# Reading a nanobody interface, swap by swap

The starting design is a nanobody (VHH) modelled against a group-specific protein from *Lysinibacillus*, or possibly one domain of it. All structures and outcomes here are a structural model's predictions, plausible but untested by experiment.

Target sequence: MDDEQNGYVSIWAGNFTSEEQLHTYLATVYKGEDETDEAFSQKLGKLILPDNQHRTCEEEFKALYDEFYNQFEYDFGLTFDEDFCEALFYEAASNQLKQLLCDEFSYSQQFKHQVLAKMGNELQKAYNAIILLYDMKYEGHIQSVSHEAFHIDFVCSIKLQEM

Starting nanobody: QVQLQESGGGLVQPGGSLRLSCAASGFRVRRRRMSWVRQAPGEGREWVSTIRHGDGSTYYADSVEGRFTIARDNVKNTLYLLMDSLKSDDTAVYYCAREVIRGDRRSYGYWGQGTQVTVSS

Computed backbone of the complex, before any changes:
Amino acid sequence: MDDEQNGYVSIWAGNFTSEEQLHTYLATVYKGEDETDEAFSQKLGKLILPDNQHRTCEEEFKALYDEFYNQFEYDFGLTFDEDFCEALFYEAASNQLKQLLCDEFSYSQQFKHQVLAKMGNELQKAYNAIILLYDMKYEGHIQSVSHEAFHIDFVCSIKLQEM
Amino acid sequence: QVQLQESGGGLVQPGGSLRLSCAASGFRVRRRRMSWVRQAPGEGREWVSTIRHGDGSTYYADSVEGRFTIARDNVKNTLYLLMDSLKSDDTAVYYCAREVIRGDRRSYGYWGQGTQVTVSS
């Protein structure tokens, strides 16, 4: 196993209008083998929120997402393995981080105490969604993304402790 | 449907070389953490090497570092293991695998059927 990247978890908290929107935000949309660029762009236009607060030039967008697109990757300038991602949507928003980092998350017993010690339990905002990326330390500069339909903040990265 | 199919194994003398291939379908190898794992007769499974999603950083078990190279071809959607300076201890069935996070442990959620590598004089 890779020791240098192994054992980190990176955490985002957000507000989404529905669980379906959270799943769409995290989903990778692939270009079909016979799909034209125009058809793929139309498909992305139905799924993507193109008026993001941070912007990539058209050339950079094309180079990064020629074969596929993922809104979360685009927003934070990252790549992630979907098998190393967990996310939960809550029917009611909460500003209590202990409640948001519930025991259903993998490795919760290994990182929850450290996250609470670092961030405190009471957040300045209430959130209804949590996104975790395992085996990734987020070092990007973008801390928050807002759009009409969602808002998401980077919380922190924590190295997991062995249990 | 996710499928992984290994090939390229065979019989080789000590000091020889082999290249294993793993054809993947149902997903893109560059978007996943992909690993080679081997199992010698009567032994448990042993992690060999991993290539990460995205930039393709590579990692190796101490027993193979310097002798094996993991690589991928994103156009062909294929994972490779280049094996040099083979030793009798490398005799095993080699699997390509896709890791997942599940519960409080890592696991290999998808496996190929394996390809036999035999190193003998």

Residues are numbered sequentially along each chain, not by an antibody scheme.

The binder sits mostly against target loops. Its CDR1 pairs arginines with acids: R28 and R30 with target E67, R31 with target E73, R32 with target D81, E82 and D83, and R33 with target D135. In CDR2, R52 reaches target Q5 and D135, while H53 lies along target T79 to D81. CDR3 covers target D83, F84 and Y107.

Each candidate is built from, and compared with, the best design so far, called the parent sequence. Swaps are always in the binder.

## 1. R30→W and G103→P

Predicted binding is weaker with R30→W in CDR1 and G103→P in CDR3. Tryptophan still rests against target F68 but cannot replace the salt bridge to target E67. Proline meets target Y107 and gives up glycine's backbone hydrogen bond to target S106, while binder R105 loses its bond to Y107. Either swap could be responsible, and neither is kept.

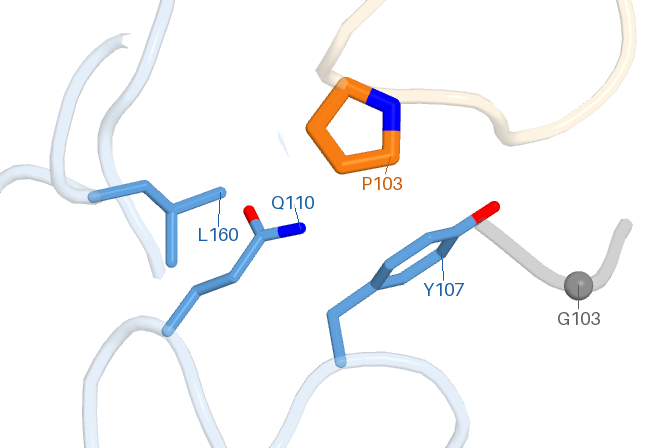
G103→P near target Y107, Q110 and L160, with the old residue in gray, the new in orange and the target's residues in blue. Only one of the repeated predictions is pictured each time, with dashes for its possible hydrogen bonds; a bond that most other predictions lack is treated as absent in the text.

## 2. D104→T and R105→W

The CDR3 swaps D104→T and R105→W bring a predicted loss. Both original residues make hydrogen bonds with target Y107. Threonine only grazes it, and tryptophan lies against target L160 instead. Binder G103 picks up a backbone bond to Y107, but the new contacts apparently do not repay the old ones, so the parent sequence stays.

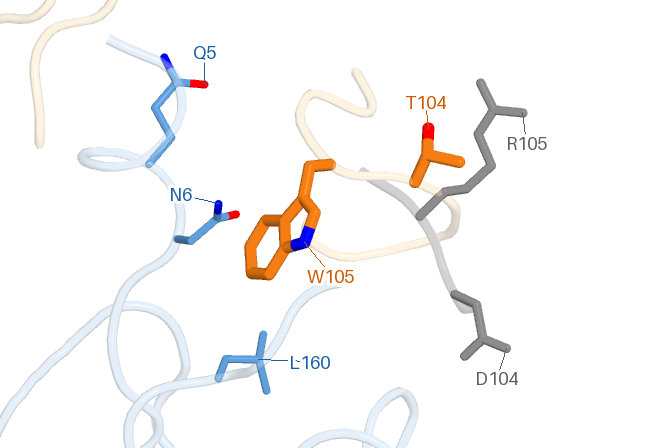
D104→T and R105→W with target Q5, N6 and L160.

## 3. R31→F and G103→I

Combining R31→F in CDR1 with G103→I in CDR3 is predicted to be severely damaging. The model cannot place this candidate reliably, so only the old contacts offer clues. Binder R31 forms a salt bridge with target E73 and a hydrogen bond with T28, beside the target's Y30 and F68 rings. Phenylalanine could offer packing but neither polar interaction. Isoleucine may also disturb the backbone bond from position 103 to target S106.

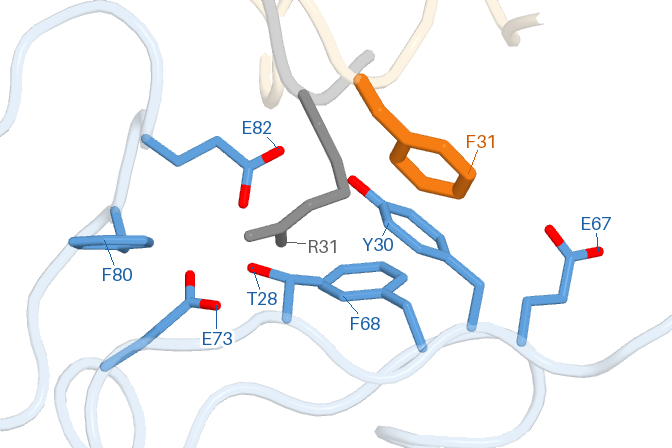
R31→F among target T28, Y30, F68 and E73.

## 4. R98→Y and E99→F

With R98→Y and E99→F at the base of CDR3, the candidate comes out far behind in the prediction. In the parent sequence, R98 pairs with target D83 and E99 lies against target F84. Tyrosine lacks the charge for that salt bridge, a plausible cost, but no trustworthy pose emerges and the two effects cannot be separated.

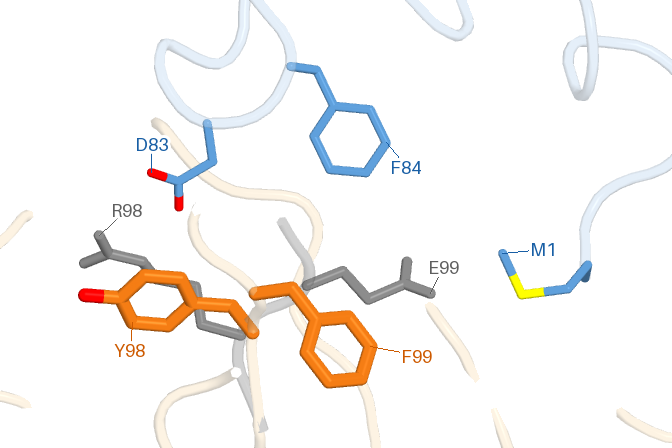
R98→Y and E99→F overlaid on the parent's pose, near target D83 and F84.

## 5. R28→P and R52→S

Predicted affinity is lower after R28→P in CDR1 and R52→S in CDR2. Proline keeps contact with target Y30 but loses the salt bridge to target E67. Serine makes no lasting contact, whereas arginine hydrogen-bonds to target Q5 and the backbone of target D135. Lost reach or lost charge may explain the result. The starting design remains the parent sequence.

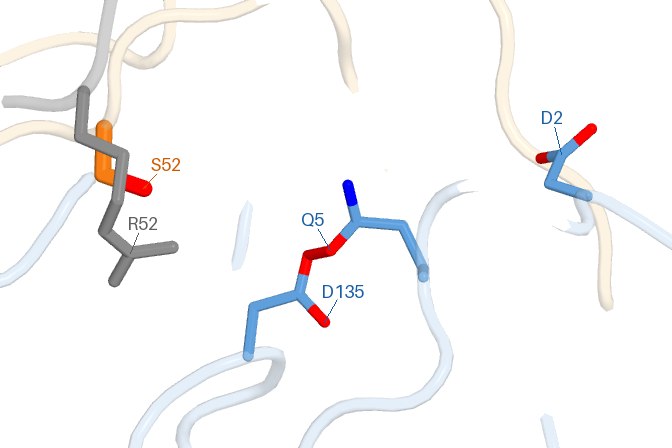
R52→S with target D2, Q5 and D135.

## 6. I101→P and G103→R

The CDR3 pair I101→P and G103→R is predicted to be advantageous. Proline preserves isoleucine's contacts with the target's aromatic F84, Y107 and Y134, and exchanges a backbone hydrogen bond to target D83 for one to Y107. Arginine gives up the bond to target S106 and lies against target Y107 and Q110. In CDR2, R52 and Y59 both engage target D3, although R52 loses its hydrogen bond to target Q5.

Proline may steady the loop while arginine adds contact surface, but neither can be credited alone. Both swaps are carried forward.

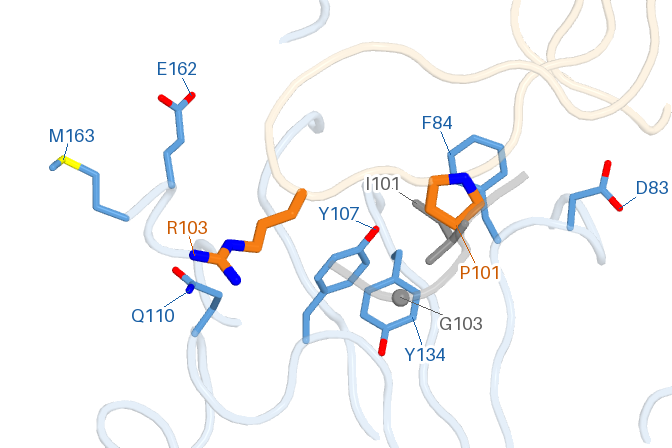
I101→P and G103→R with target D83, F84, Y107, Q110 and Y134.

## 7. D104→G

On its own, D104→G in CDR3 gives a predicted gain. In the current parent sequence D104 has no persistent target contact, and glycine has none either, so local contacts do not explain the result. Elsewhere, binder R52 regains its bond to target Q5, binder Y60 makes a backbone bond with target M1, and binder P101 meets target D83. Glycine may relax the loop, or shedding a negative charge may suit this acidic target. The swap joins the parent sequence.

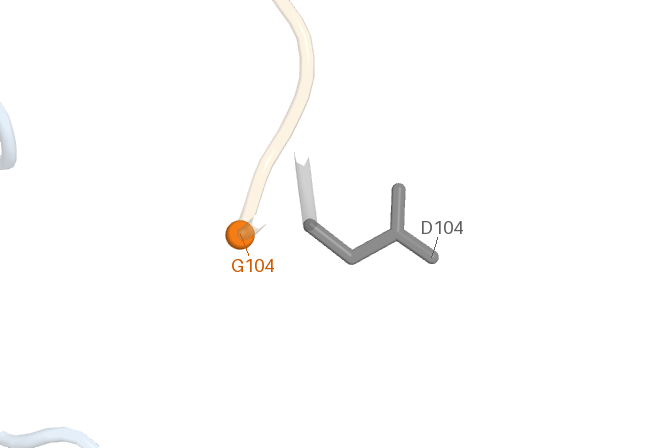
D104→G, with no target residue near enough to be drawn.

## 8. R32→Q and R98→Y

Predicted binding is much weaker with R32→Q in CDR1 and R98→Y in CDR3. Binder R32 forms salt bridges with target D81, E82 and D83, and binder R98 also pairs with D83. Both replacements are neutral, which probably leaves this acidic stretch short of countercharge. The candidate's placement is too uncertain to show any new contacts.

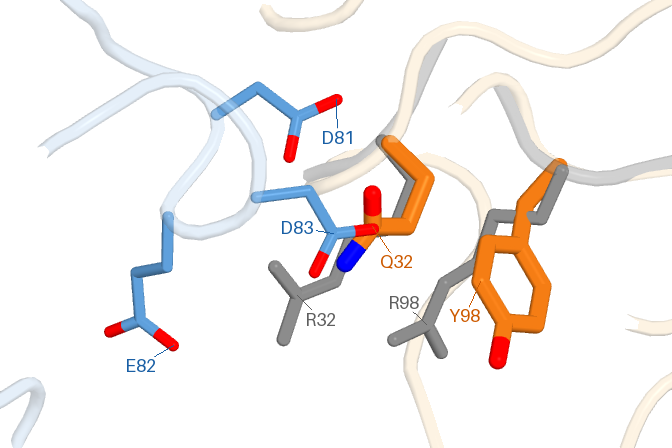
R32→Q and R98→Y overlaid on the parent's pose, beside target D81, E82 and D83.

## 9. R30→W and H53→Q

Together, R30→W in CDR1 and H53→Q in CDR2 are predicted to be tolerated, leaving the design about level. Glutamine reproduces histidine's hydrogen bond to the target T79 backbone and its contacts along T79 to D81. Tryptophan keeps the contact with target F68, though binder R28 loses its salt bridge to target E67. Unlike in candidate 1, R30 has no salt bridge of its own to lose, which may soften the swap. The parent sequence is unchanged.

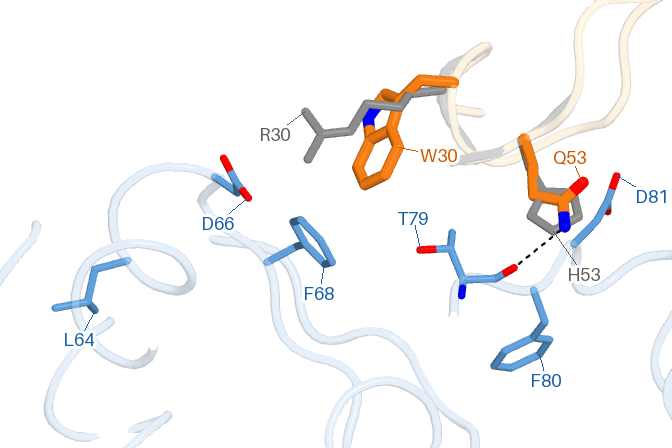
R30→W and H53→Q with target F68, T79, F80 and D81.

## 10. R31→I and R33→H

A large predicted loss follows R31→I and R33→H, both in CDR1. Isoleucine cannot supply the polar links to target T28 and E73. Histidine, shorter than arginine and mostly neutral, may fall short of target F84 and D135. Both readings rest on the parent's contacts, because the model finds no dependable arrangement for this candidate.

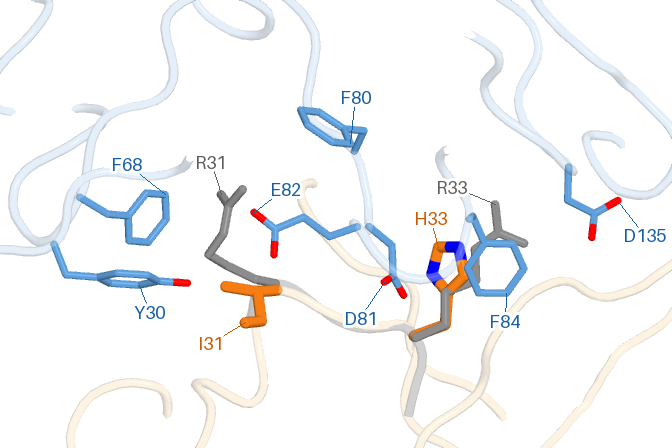
R31→I and R33→H overlaid on the parent's pose, with target F68, D81, F84 and D135.

## 11. H53→V and R102→G

The candidate carrying H53→V in CDR2 and R102→G in CDR3 comes out ahead in the prediction. Valine still lies along target T79, F80 and D81 without histidine's hydrogen bond, so that bond appears dispensable. Position 102 only brushes target Y107, before and after. Meanwhile binder R30 regains its salt bridge to target E67 and binder R33 bonds to target N6, while binder R52 and Y59 lose hydrogen bonds. The loops may simply settle better, though the contacts single out neither swap. Both are kept.

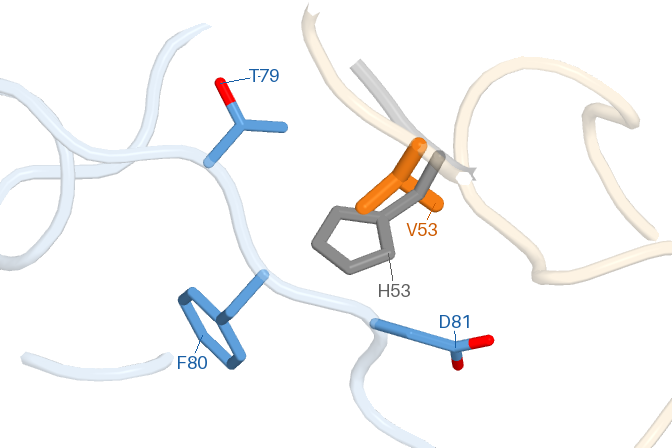
H53→V against target T79, F80 and D81.

## 12. R28→Y and R31→N

The CDR1 swaps R28→Y and R31→N are predicted to be damaging. Tyrosine touches target Y30, E67 and F68, but offers E67 a hydrogen bond in place of a salt bridge. Asparagine retains target F68 and loses target T28 and E73. Binder R30 also shifts from target E67 to D66. The added aromatic contact seems insufficient to offset the missing charge pairs.

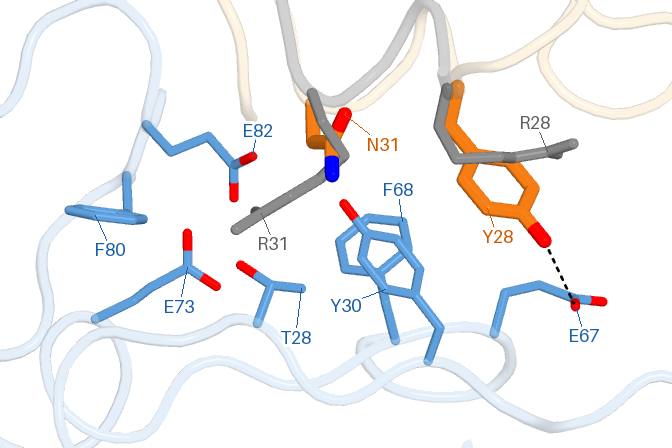
R28→Y and R31→N with target T28, Y30, E67, F68 and E73.

## 13. R33→T and Y59→F

R33→T in CDR1 with Y59→F in CDR2 lowers predicted affinity. Threonine keeps the backbone hydrogen bond to target D81, which needs no particular side chain. It loses arginine's salt bridge to target D3, hydrogen bond to N6 and contact with F84. Phenylalanine stays against target D2 and D3 but leaves M1. The losses at position 33 look more substantial, although this pair cannot establish that.

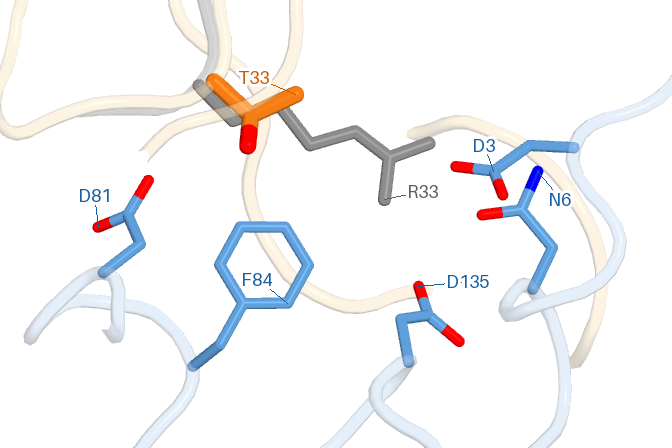
R33→T with target D3, N6, D81, F84 and D135.

## 14. R31→L and R33→T

Pairing R31→L with R33→T in CDR1 makes predicted binding far weaker. The swaps remove the charges that pair with target E73 and D3, and no reliable complex results. Candidate 13 shares R33→T and suffers less, which suggests that leucine at position 31 adds a cost of its own.

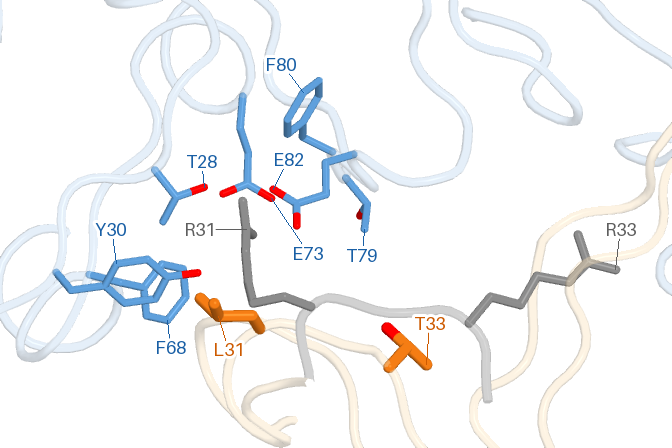
R31→L and R33→T with target T28, F68, E73 and F80.

## 15. E99→L

The single CDR3 swap E99→L produces a large predicted loss. Leucine lies against target F84 just as glutamate does, so the interface contacts offer no explanation. One possibility is that glutamate helps organize the binder's own arginine-rich loops. An aromatic neighbour on the target is evidently not enough reason to choose a hydrophobic side chain.

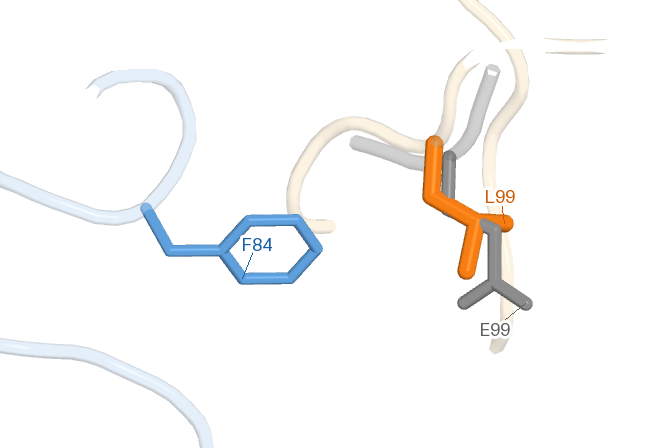
E99→L beside target F84.

## 16. G54→L

Predicted affinity is far lower with G54→L in CDR2. Glycine scarcely reaches target T79, whereas leucine presses against both T79 and target F68. At the same time, binder R32 loses its packing against target D81. The extra bulk may nudge CDR1 out of position, so added contact need not mean a better fit.

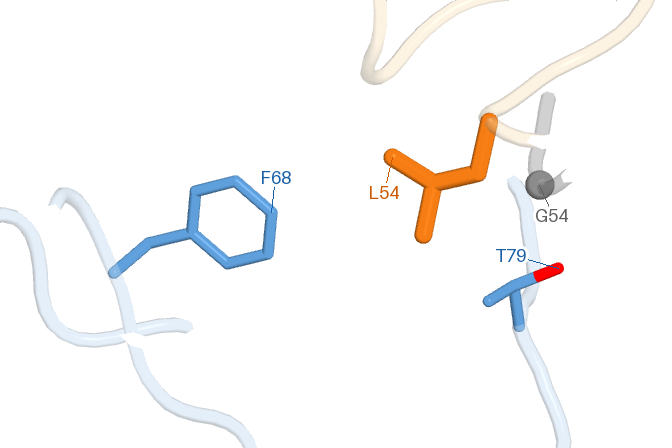
G54→L with target F68 and T79.

## 17. R28→E

R28→E in CDR1 puts the candidate far behind in the prediction. Glutamate still touches target Y30, but the salt bridge to target E67 disappears, and binder R30 loses its bridge to E67 too. Charge repulsion is the likely cause. That fits the milder losses with neutral proline and tyrosine here, though each of those comes with a second swap.

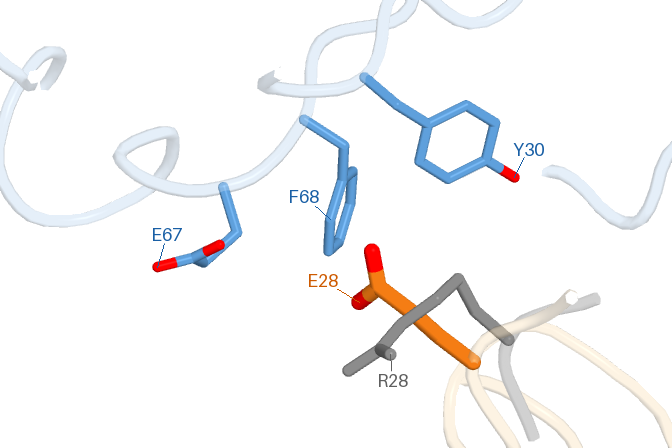
R28→E near target Y30, E67 and F68.

## 18. R31→I and V100→L

R31→I in CDR1 with V100→L in CDR3 is predicted to be highly damaging. Leucine keeps valine's contact with target D83. Isoleucine sits against target Y30 and F68 but loses the polar links to target T28 and E73. Its binder neighbours R30, R32 and R33 also shed contacts, suggesting that R31 helps seat the whole loop, although a cost from V100→L cannot be excluded.

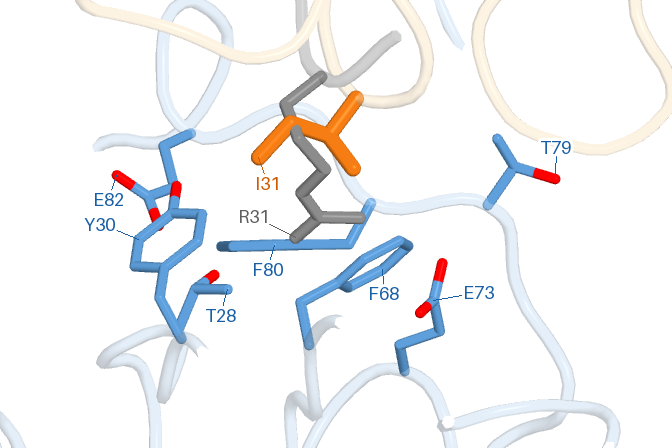
R31→I among target T28, Y30, F68 and E73.

## The resulting design

Candidate 11 is the best overall, with much stronger predicted binding than the start and a confidently modelled interface. It carries H53→V, I101→P, R102→G, G103→R and D104→G.

Final nanobody: QVQLQESGGGLVQPGGSLRLSCAASGFRVRRRRMSWVRQAPGEGREWVSTIRVGDGSTYYADSVEGRFTIARDNVKNTLYLLMDSLKSDDTAVYYCAREVPGRGRRSYGYWGQGTQVTVSS

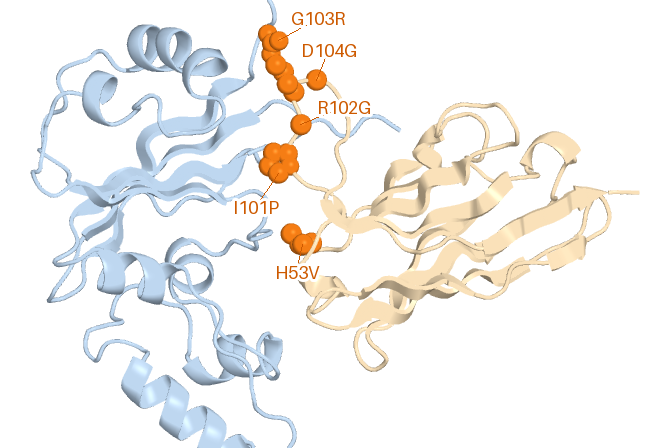
The whole final complex, with the target in pale blue, the binder in pale orange and the side chains that differ from the start as orange spheres.

## What this target wants from a binder

The predictions favor long, positive side chains facing the target's acids. Binder R28 and R30 pair with target E67, R31 with target E73, R32 with target E82 and D83, R33 and R52 with target D3, and R98 with target D83. Every candidate that replaces R31 falls behind, though always with a second swap, while R30 appears more forgiving.

Elsewhere, the predictions favor compact residues: valine at binder position 53 along target T79 to D81, proline at 101 against target F84, Y107 and Y134, and glycine at 54, 102 and 104. Binder R103 adds contact with target Q110, and binder Y59 covers the target's N-terminus. Of the retained swaps, only D104→G shows a predicted gain in isolation.

The clearest things to avoid are a negative charge at binder position 28, bulk at 54 and leucine in place of E99. More broadly, the predictions discourage trading salt bridges for hydrophobic contact on this acidic surface.